The target was a nuclease homologue from Rhodobacterales.

Target sequence: MLKSFSFWACLAASCAISSASFSAPVRPQDVYVIDGDTIDVEGQRYRLVGFDTPETWKPKCNFELQLGKQATARLRTLVTSGQILEINILPGKDKYGRGLAKLLVGGADVGDILRDEGLARSYTGGKRQEWC

Starting nanobody, numbered sequentially along the chain: QVQLQESGGGLVQAGGSLRLSCAASGSLSRFEGAGWYRQAPGKEREFVAAITRGGYTPYADSVKGRFTISRDNAKNTVYLQMNSLKPEDTAVYYCAVRESGYGSKLYWGQGTQVTVSS

Structure prediction before any mutation:
Amino acid sequence: MLKSFSFWACLAASCAISSASFSAPVRPQDVYVIDGDTIDVEGQRYRLVGFDTPETWKPKCNFELQLGKQATARLRTLVTSGQILEINILPGKDKYGRGLAKLLVGGADVGDILRDEGLARSYTGGKRQEWC
Amino acid sequence: QVQLQESGGGLVQAGGSLRLSCAASGSLSRFEGAGWYRQAPGKEREFVAAITRGGYTPYADSVKGRFTISRDNAKNTVYLQMNSLKPEDTAVYYCAVRESGYGSKLYWGQGTQVTVSS
Repeated sequence: MLKSFSFWACLAASCAISSASFSAPVRPQDVYVIDGDTIDVEGQRYRLVGFDTPETWKPKCNFELQLGKQATARLRTLVTSGQILEINILPGKDKYGRGLAKLLVGGADVGDILRDEGLARSYTGGKRQEWC
Repeated sequence: QVQLQESGGGLVQAGGSLRLSCAASGSLSRFEGAGWYRQAPGKEREFVAAITRGGYTPYADSVKGRFTISRDNAKNTVYLQMNSLKPEDTAVYYCAVRESGYGSKLYWGQGTQVTVSS
């Protein structure tokens, strides 16, 4: 396995990111779900990156409110599912002072799960798509 | 393009039931969700019920417990079972599907009239 590794590449894929080293275990009782894309972990608030869920606070229409409630409830179910729960804290904060993170349940990014279920959309920053 | 055909509307007495159907010309699985909206005369179109690709079913508060949305993917059809109908449910009911991705878009059917008499 060495190969040419001179250091390769490790960095490549994931390496820089690997600098973040990947996820660390977290206990379900230490995770509080605020809404479908926002959590508190041990007193720190995190925006889960890569996806957007409908807003439940000041929604722009009833569809957004009702779907957002279901996205929030679904994330709570994922957190308490008994599967291994891991958090990957990313560098930086958003403009509201929230940390940035990915949350994994059973090794799967919750954002991928919620998108596949129609409860979330891809989001890479900038203006949110309207839910109405 | 998807085409949506509603059916099942009509006149019914208060307390009665109707079942609306919406047949899609293409696979429903390619959309992030499908649902029903309604518009009474002089009012804005309002959300009634939806079903997501994953089977989650948000409802408007005014219809929770009385209406049930469901889907048959093999038939590319969405249903709205409407029970305990009230005169205020009188409206044109529109089927809609939501395309996934950036710039998510609703595609609308032509609507079916539901009239609930007292």

All structures and binding outcomes here are computed predictions, with no experiment behind them.

## Mutant 1: R98K/S104T

Carrying R98K/S104T in CDR3, the nanobody was predicted to bind far more weakly than the starting design. Its R98 had rested against target F63, and its S104 had hydrogen-bonded to target R121. Both substitutions were conservative, yet the mutant could not be placed reliably on the target, leaving the cause unclear. The starting design was kept.

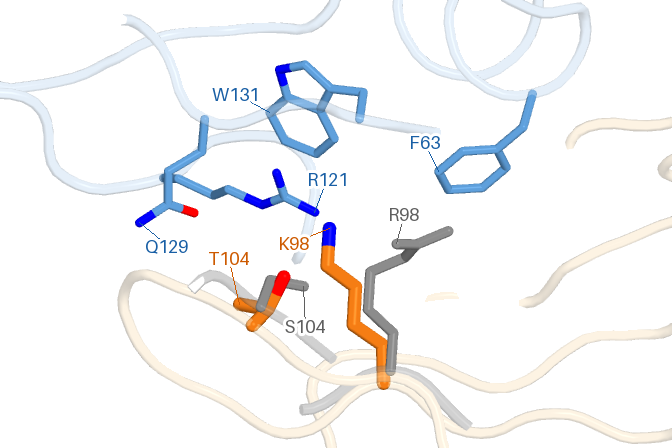
R98K/S104T laid onto the earlier pose near target F63, R121, Q129 and W131, with old side chains gray, new ones orange and target residues blue. The close-ups each come from a single predicted structure, whose polar contacts are dashed; some don't hold up in repeat predictions, and the text doesn't count them.

## Mutant 2: G54Y

The computed verdict on G54Y in CDR2 was detrimental. The backbone of G54 had hydrogen-bonded to that of target E117. Tyrosine lay against target D116 and E117 instead, and the binder also lost hydrogen bonds from T52 to the E117 backbone and from Y56 to target R74. A new bond from Y56 to E117 evidently did not compensate. The bulky ring probably disturbed a close backbone fit, and glycine stayed.

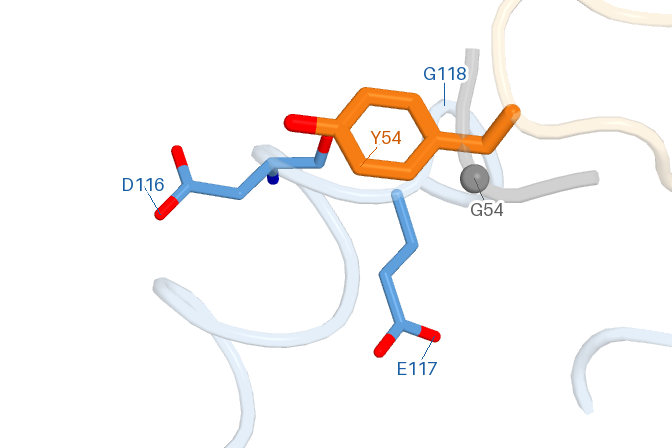
G54Y beside target D116, E117 and G118.

## Mutant 3: R98S/Y102I

The CDR3 substitutions R98S/Y102I led to a predicted impairment of binding. The nanobody adopted a different pose, with S98 hydrogen-bonded to the backbone of target I89, whereas R98 had leaned on target F63. Y102 had only grazed target Q129, and I102 found no lasting partner. Losing the long arginine may have loosened the original pose, but its effect was not isolated. Neither substitution was kept.

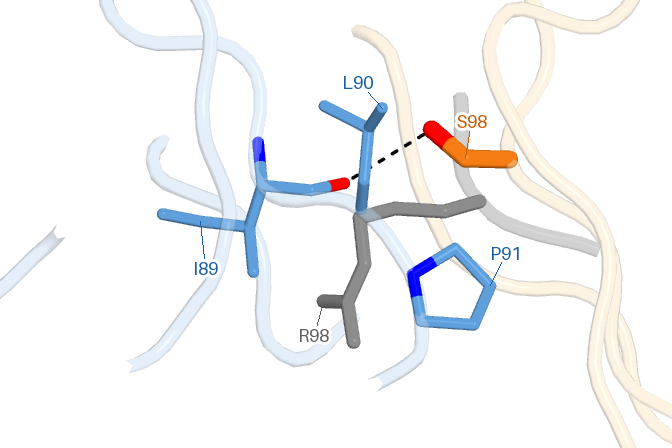
R98S near target I89, L90 and P91, with the old binder laid onto the new pose.

## Mutant 4: G101L/G103H

G101L/G103H gave a loss in predicted affinity and was dropped. Both CDR3 glycines had brushed target Q129. L101 made no consistent contact and H103 remained at the fringe, although binder E32 gained packing against target R121. These contacts did not explain the loss. One possibility was that the loop needed the flexibility of at least one glycine.

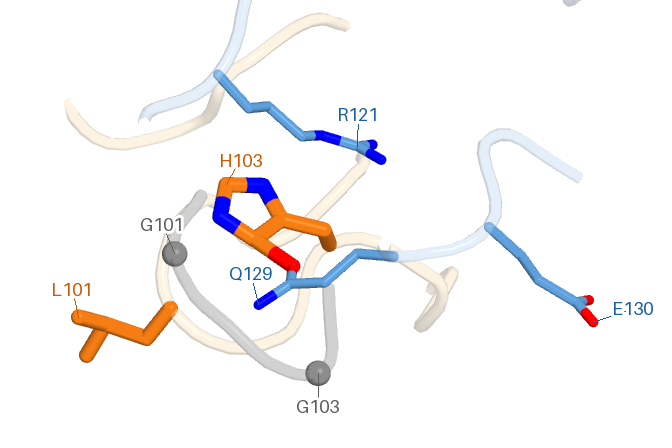
G101L/G103H near target R121, Q129 and E130, with the old binder laid onto the new pose.

## Mutant 5: P58D

According to the prediction, P58D made the binder much worse at holding the target. This CDR2 proline had sat against Q66, L67 and Q70 on a target helix, and the mutant yielded no trustworthy complex. Aspartate is costly to shield from water, so it probably suited the patch around L67 poorly. Proline was retained.

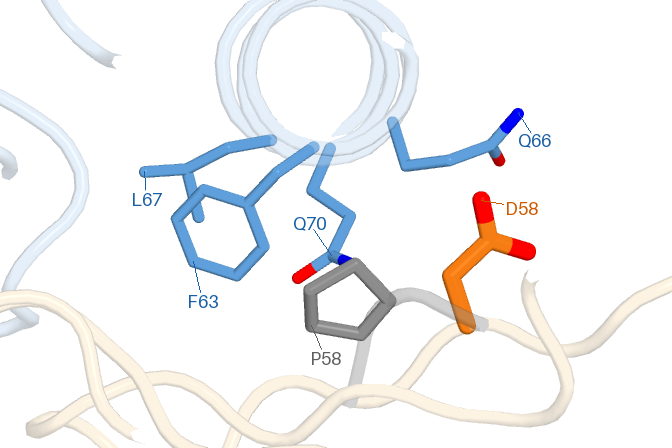
P58D with target F63, Q66, L67 and Q70.

## Mutant 6: R53Y/G103Y

With R53Y/G103Y introduced, binding was expected to weaken sharply. R53 in CDR2 had lightly touched target R115, D116 and E117, while G103 in CDR3 had skimmed target Q129. No dependable pose emerged. Removing a positive charge near two acidic residues may have hurt, as may crowding CDR3, but the two could not be separated. The pair was discarded.

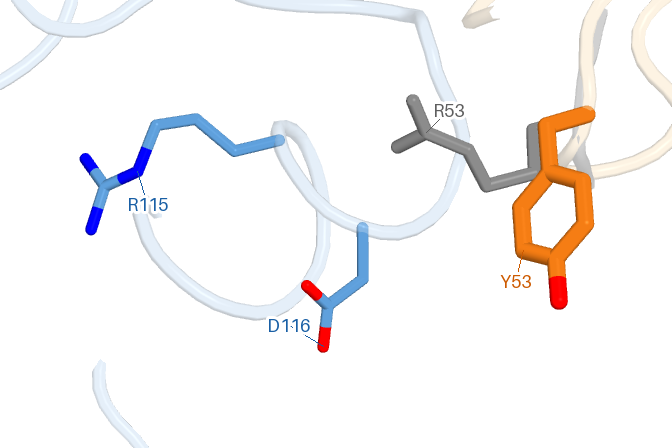
R53Y laid onto the earlier pose beside target R115 and D116.

## Mutant 7: Y56K

Carrying Y56K, the nanobody was predicted to be a far weaker binder. Y56 in CDR2 had hydrogen-bonded to target R74 and nestled against R74, E117 and L119. With lysine, the binding mode became uncertain. A flexible, charged chain probably could not replace the broad ring and its hydroxyl. The starting design remained the best design so far.

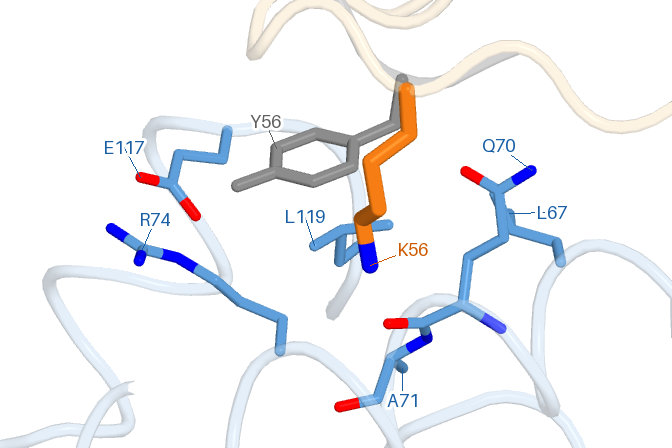
Y56K laid onto the earlier pose among target L67, Q70, R74, E117 and L119.

## Mutant 8: G33H/Y102K

The G33H/Y102K mutant was judged beneficial for predicted binding and became the best design so far. G33 in CDR1 had made no regular contact, whereas histidine reached target F63, which binder R98 no longer lay against. In CDR3, K102 touched target Q129 as faintly as tyrosine had. The new contact between rings was the likelier source of the gain, although the substitutions were not tested apart.

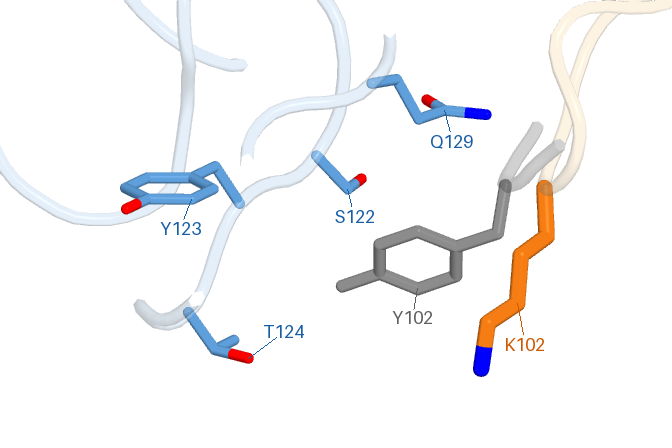
Y102K near target S122, Y123, T124 and Q129.

## Mutant 9: K102R

K102R had no net effect on modelled binding. Lysine and arginine both made only glancing contact with target Q129, so exchanging one long, positive side chain for another altered little at this edge of the interface. Lysine stayed.

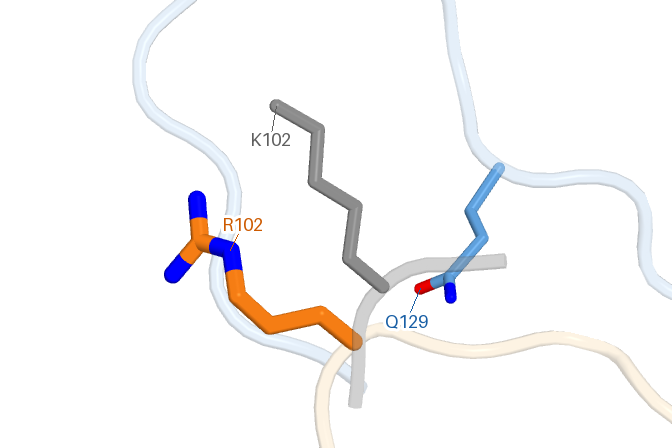
K102R beside target Q129.

## Mutant 10: G103D

G103D left predicted affinity about level with the best design so far. Aspartate, like glycine, only brushed target Q129. Elsewhere, binder F47 gained contact with target N62, and R98 formed a hydrogen bond to the backbone of target C132, without a clear benefit. Position 103 could thus accept a small acidic side chain, but the substitution was not carried forward.

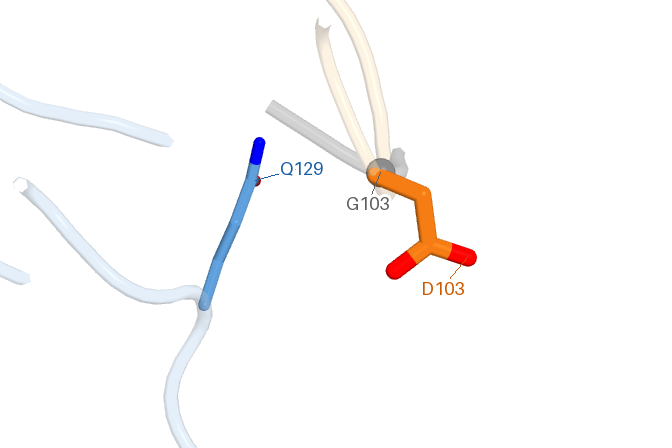
G103D beside target Q129.

## Mutant 11: T52N/G54P

According to the prediction, T52N/G54P greatly loosened the binder's hold. Both CDR2 residues had hydrogen-bonded to the backbone of target E117. N52 bonded to the backbone of target G118 instead, and P54, which has no amide hydrogen to donate, simply rested against E117 and G118. Binder R53 lost a bond to the backbone of target R115, and Y56 lost target R74 while gaining a bond to E117. The loop's hydrogen-bond network appeared disrupted, and both substitutions were dropped.

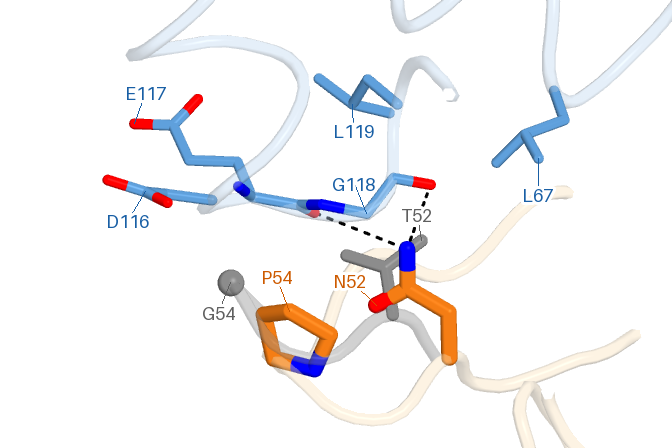
T52N/G54P with target L67, D116, E117, G118 and L119.

## Mutant 12: A34M/S104G

Once A34M/S104G was introduced, binding was expected to improve, making this the best design so far. Neither alanine nor methionine at CDR1 position 34 made sustained contact with the target. S104 had by now been only loosely near target R121, Q129 and E130, and glycine grazed just Q129. Binder R98 gained the bond to the C132 backbone, but that had also appeared with G103D to no advantage. The contacts therefore explained little, and better internal packing or a freer CDR3 remained conjectures.

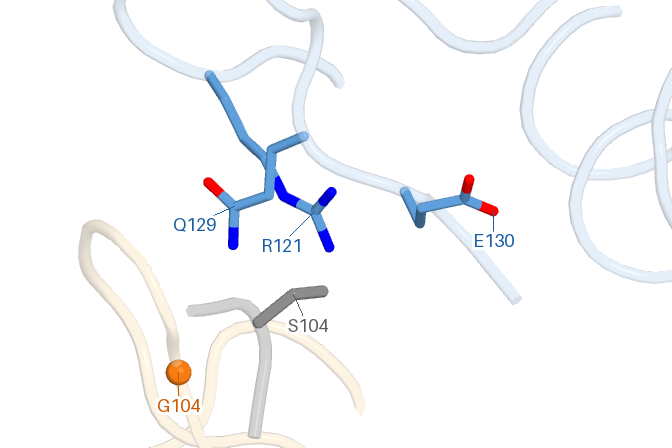
S104G near target R121, Q129 and E130.

## Mutant 13: Y56R/Y59N

Carrying Y56R/Y59N in CDR2, the nanobody was predicted to be a weaker binder than the best design so far. R56 still lay against target R74 and L119, but it lost tyrosine's hydrogen bond to R74 and its contact with E117, and it brought two positive charges together. Position 59 stayed marginal to target Q66. Given the Y56K result, Y56R was the likelier cause. Neither substitution was kept.

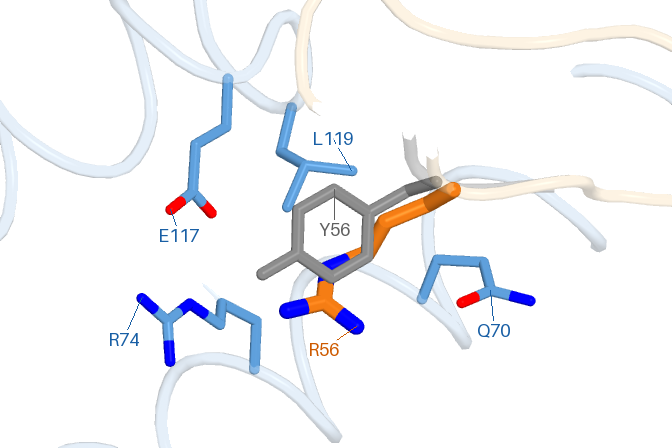
Y56R among target Q70, R74, E117 and L119.

## Mutant 14: H33G/K102Y

The computed verdict on H33G/K102Y, which restored two starting residues, was strongly detrimental. In the best design so far, H33 had fitted against target F63, L67 and W131 and hydrogen-bonded to the backbone of target G118. Glycine lost all of this. New hydrogen bonds from Y102 to the backbone of target K127 and from binder D61 to target Q66 did not make up the difference. This again pointed to histidine without isolating it, and H33 and K102 were both retained.

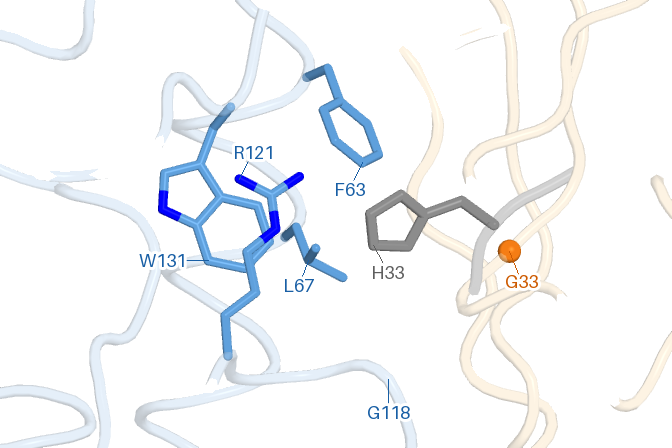
H33G with target F63, L67, G118, R121 and W131.

## Mutant 15: Y56D/G103P

Y56D/G103P brought a severe impairment of predicted binding, and no credible pose was found. Aspartate might have complemented target R74, but it removed the ring that had covered R74, E117 and L119 and put a negative charge near E117. Proline may also have constrained CDR3, where G103 had skirted target Q129. All three charged replacements of Y56 had fared poorly, suggesting a need for the ring, though only lysine was tested alone. The pair was discarded.

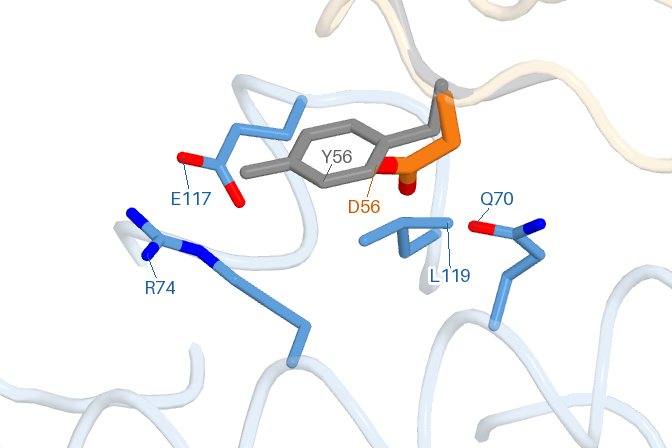
Y56D laid onto the earlier pose among target Q70, R74, E117 and L119.

## Mutant 16: P58I

P58I gave a gain in predicted affinity and became the best design so far. Isoleucine kept proline's contacts with target Q66, L67 and Q70 and also reached F63, while binder Y56 gained contact with Q70. Binder A50 lost its contact with F63, and R98 lost its bond to target C132. The larger, branched hydrophobic side chain probably covered this helix face better, consistent with the poor showing of aspartate here.

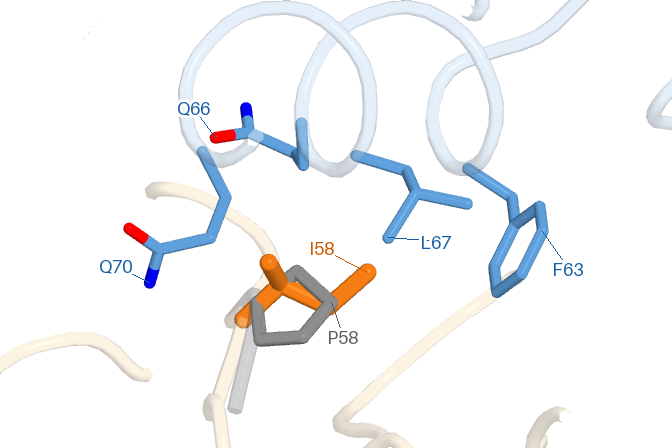
P58I against target F63, Q66, L67 and Q70.

## Mutant 17: G54R

According to the prediction, G54R made the binder far worse at holding the target. Arginine formed a salt bridge with target D116 and lay along D116 and E117, and binder Y56 gained a hydrogen bond to E117. However, the backbone bond from position 54 to E117 disappeared, as did the bonds from R53 to the backbone of target R115 and from the T57 backbone to target Q70. As with tyrosine and proline, close backbone pairing seemed worth more than the added side chain contacts. Glycine stayed.

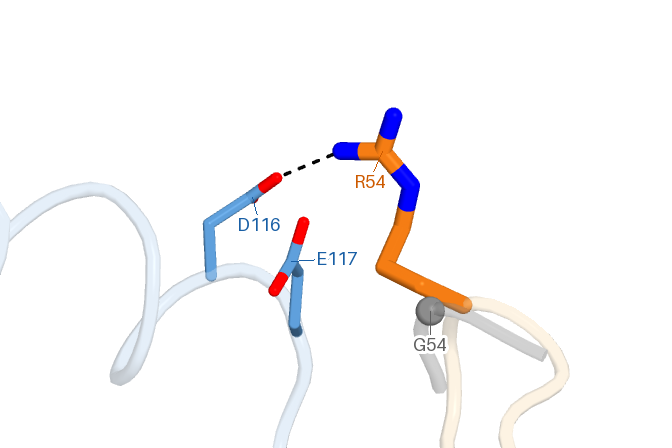
G54R beside target D116 and E117.

## Mutant 18: Y59F

With Y59F introduced, binding was expected to stay about the same. Both rings made only slight contact with target Q66, so the hydroxyl of this CDR2 tyrosine appeared to contribute little. The substitution was not adopted.

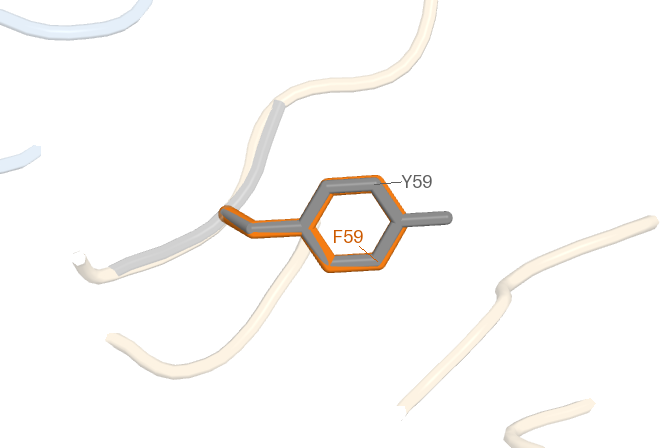
Y59F, with no target residue close enough to be drawn.

## The final design

The overall best was mutant 16, which carried G33H/A34M/P58I/Y102K/S104G. It had a confidently modelled interface and was predicted to bind far better than the starting nanobody.

Final sequence: QVQLQESGGGLVQAGGSLRLSCAASGSLSRFEHMGWYRQAPGKEREFVAAITRGGYTIYADSVKGRFTISRDNAKNTVYLQMNSLKPEDTAVYYCAVRESGKGGKLYWGQGTQVTVSS

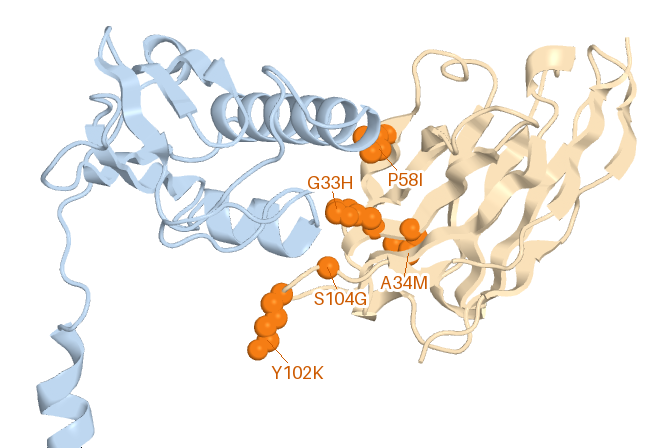
The final complex, with the target pale blue, the binder pale orange and the side chains that differ from the start as orange spheres.

## What the predictions favored

The predictions favored covering the target's hydrophobic patch at F63, L67 and W131. Binder H33 supplied a ring there that could also hydrogen-bond to the target G118 backbone, although it was only ever changed together with position 102. A branched hydrophobic isoleucine at binder position 58 suited target F63, Q66, L67 and Q70. Framework F47, never varied, covered target N62, F63 and Q66.

They also favored an undisturbed CDR2 along target R115 to G118, with T52, R53 and G54 bonding to the target's backbone and glycine preferred at 54. Tyrosine was preferred at 56, spanning target Q70, R74, E117 and L119 and hydrogen-bonding to R74. Two untested residues added polar contacts: the T57 backbone bonded to target Q70, and E32 formed a salt bridge with target R121.

The choices to avoid were aspartate at binder position 58, charged residues at 56, and bulk or proline at 54, even when a salt bridge resulted. Both pairs that replaced R98 also lowered predicted binding, despite its nearness to the like-charged target R121. M34 and G104 were favored together for unclear reasons. At the rim, K102R, G103D and Y59F made little predicted difference, while every pair placing a large residue or proline at 103 fared worse.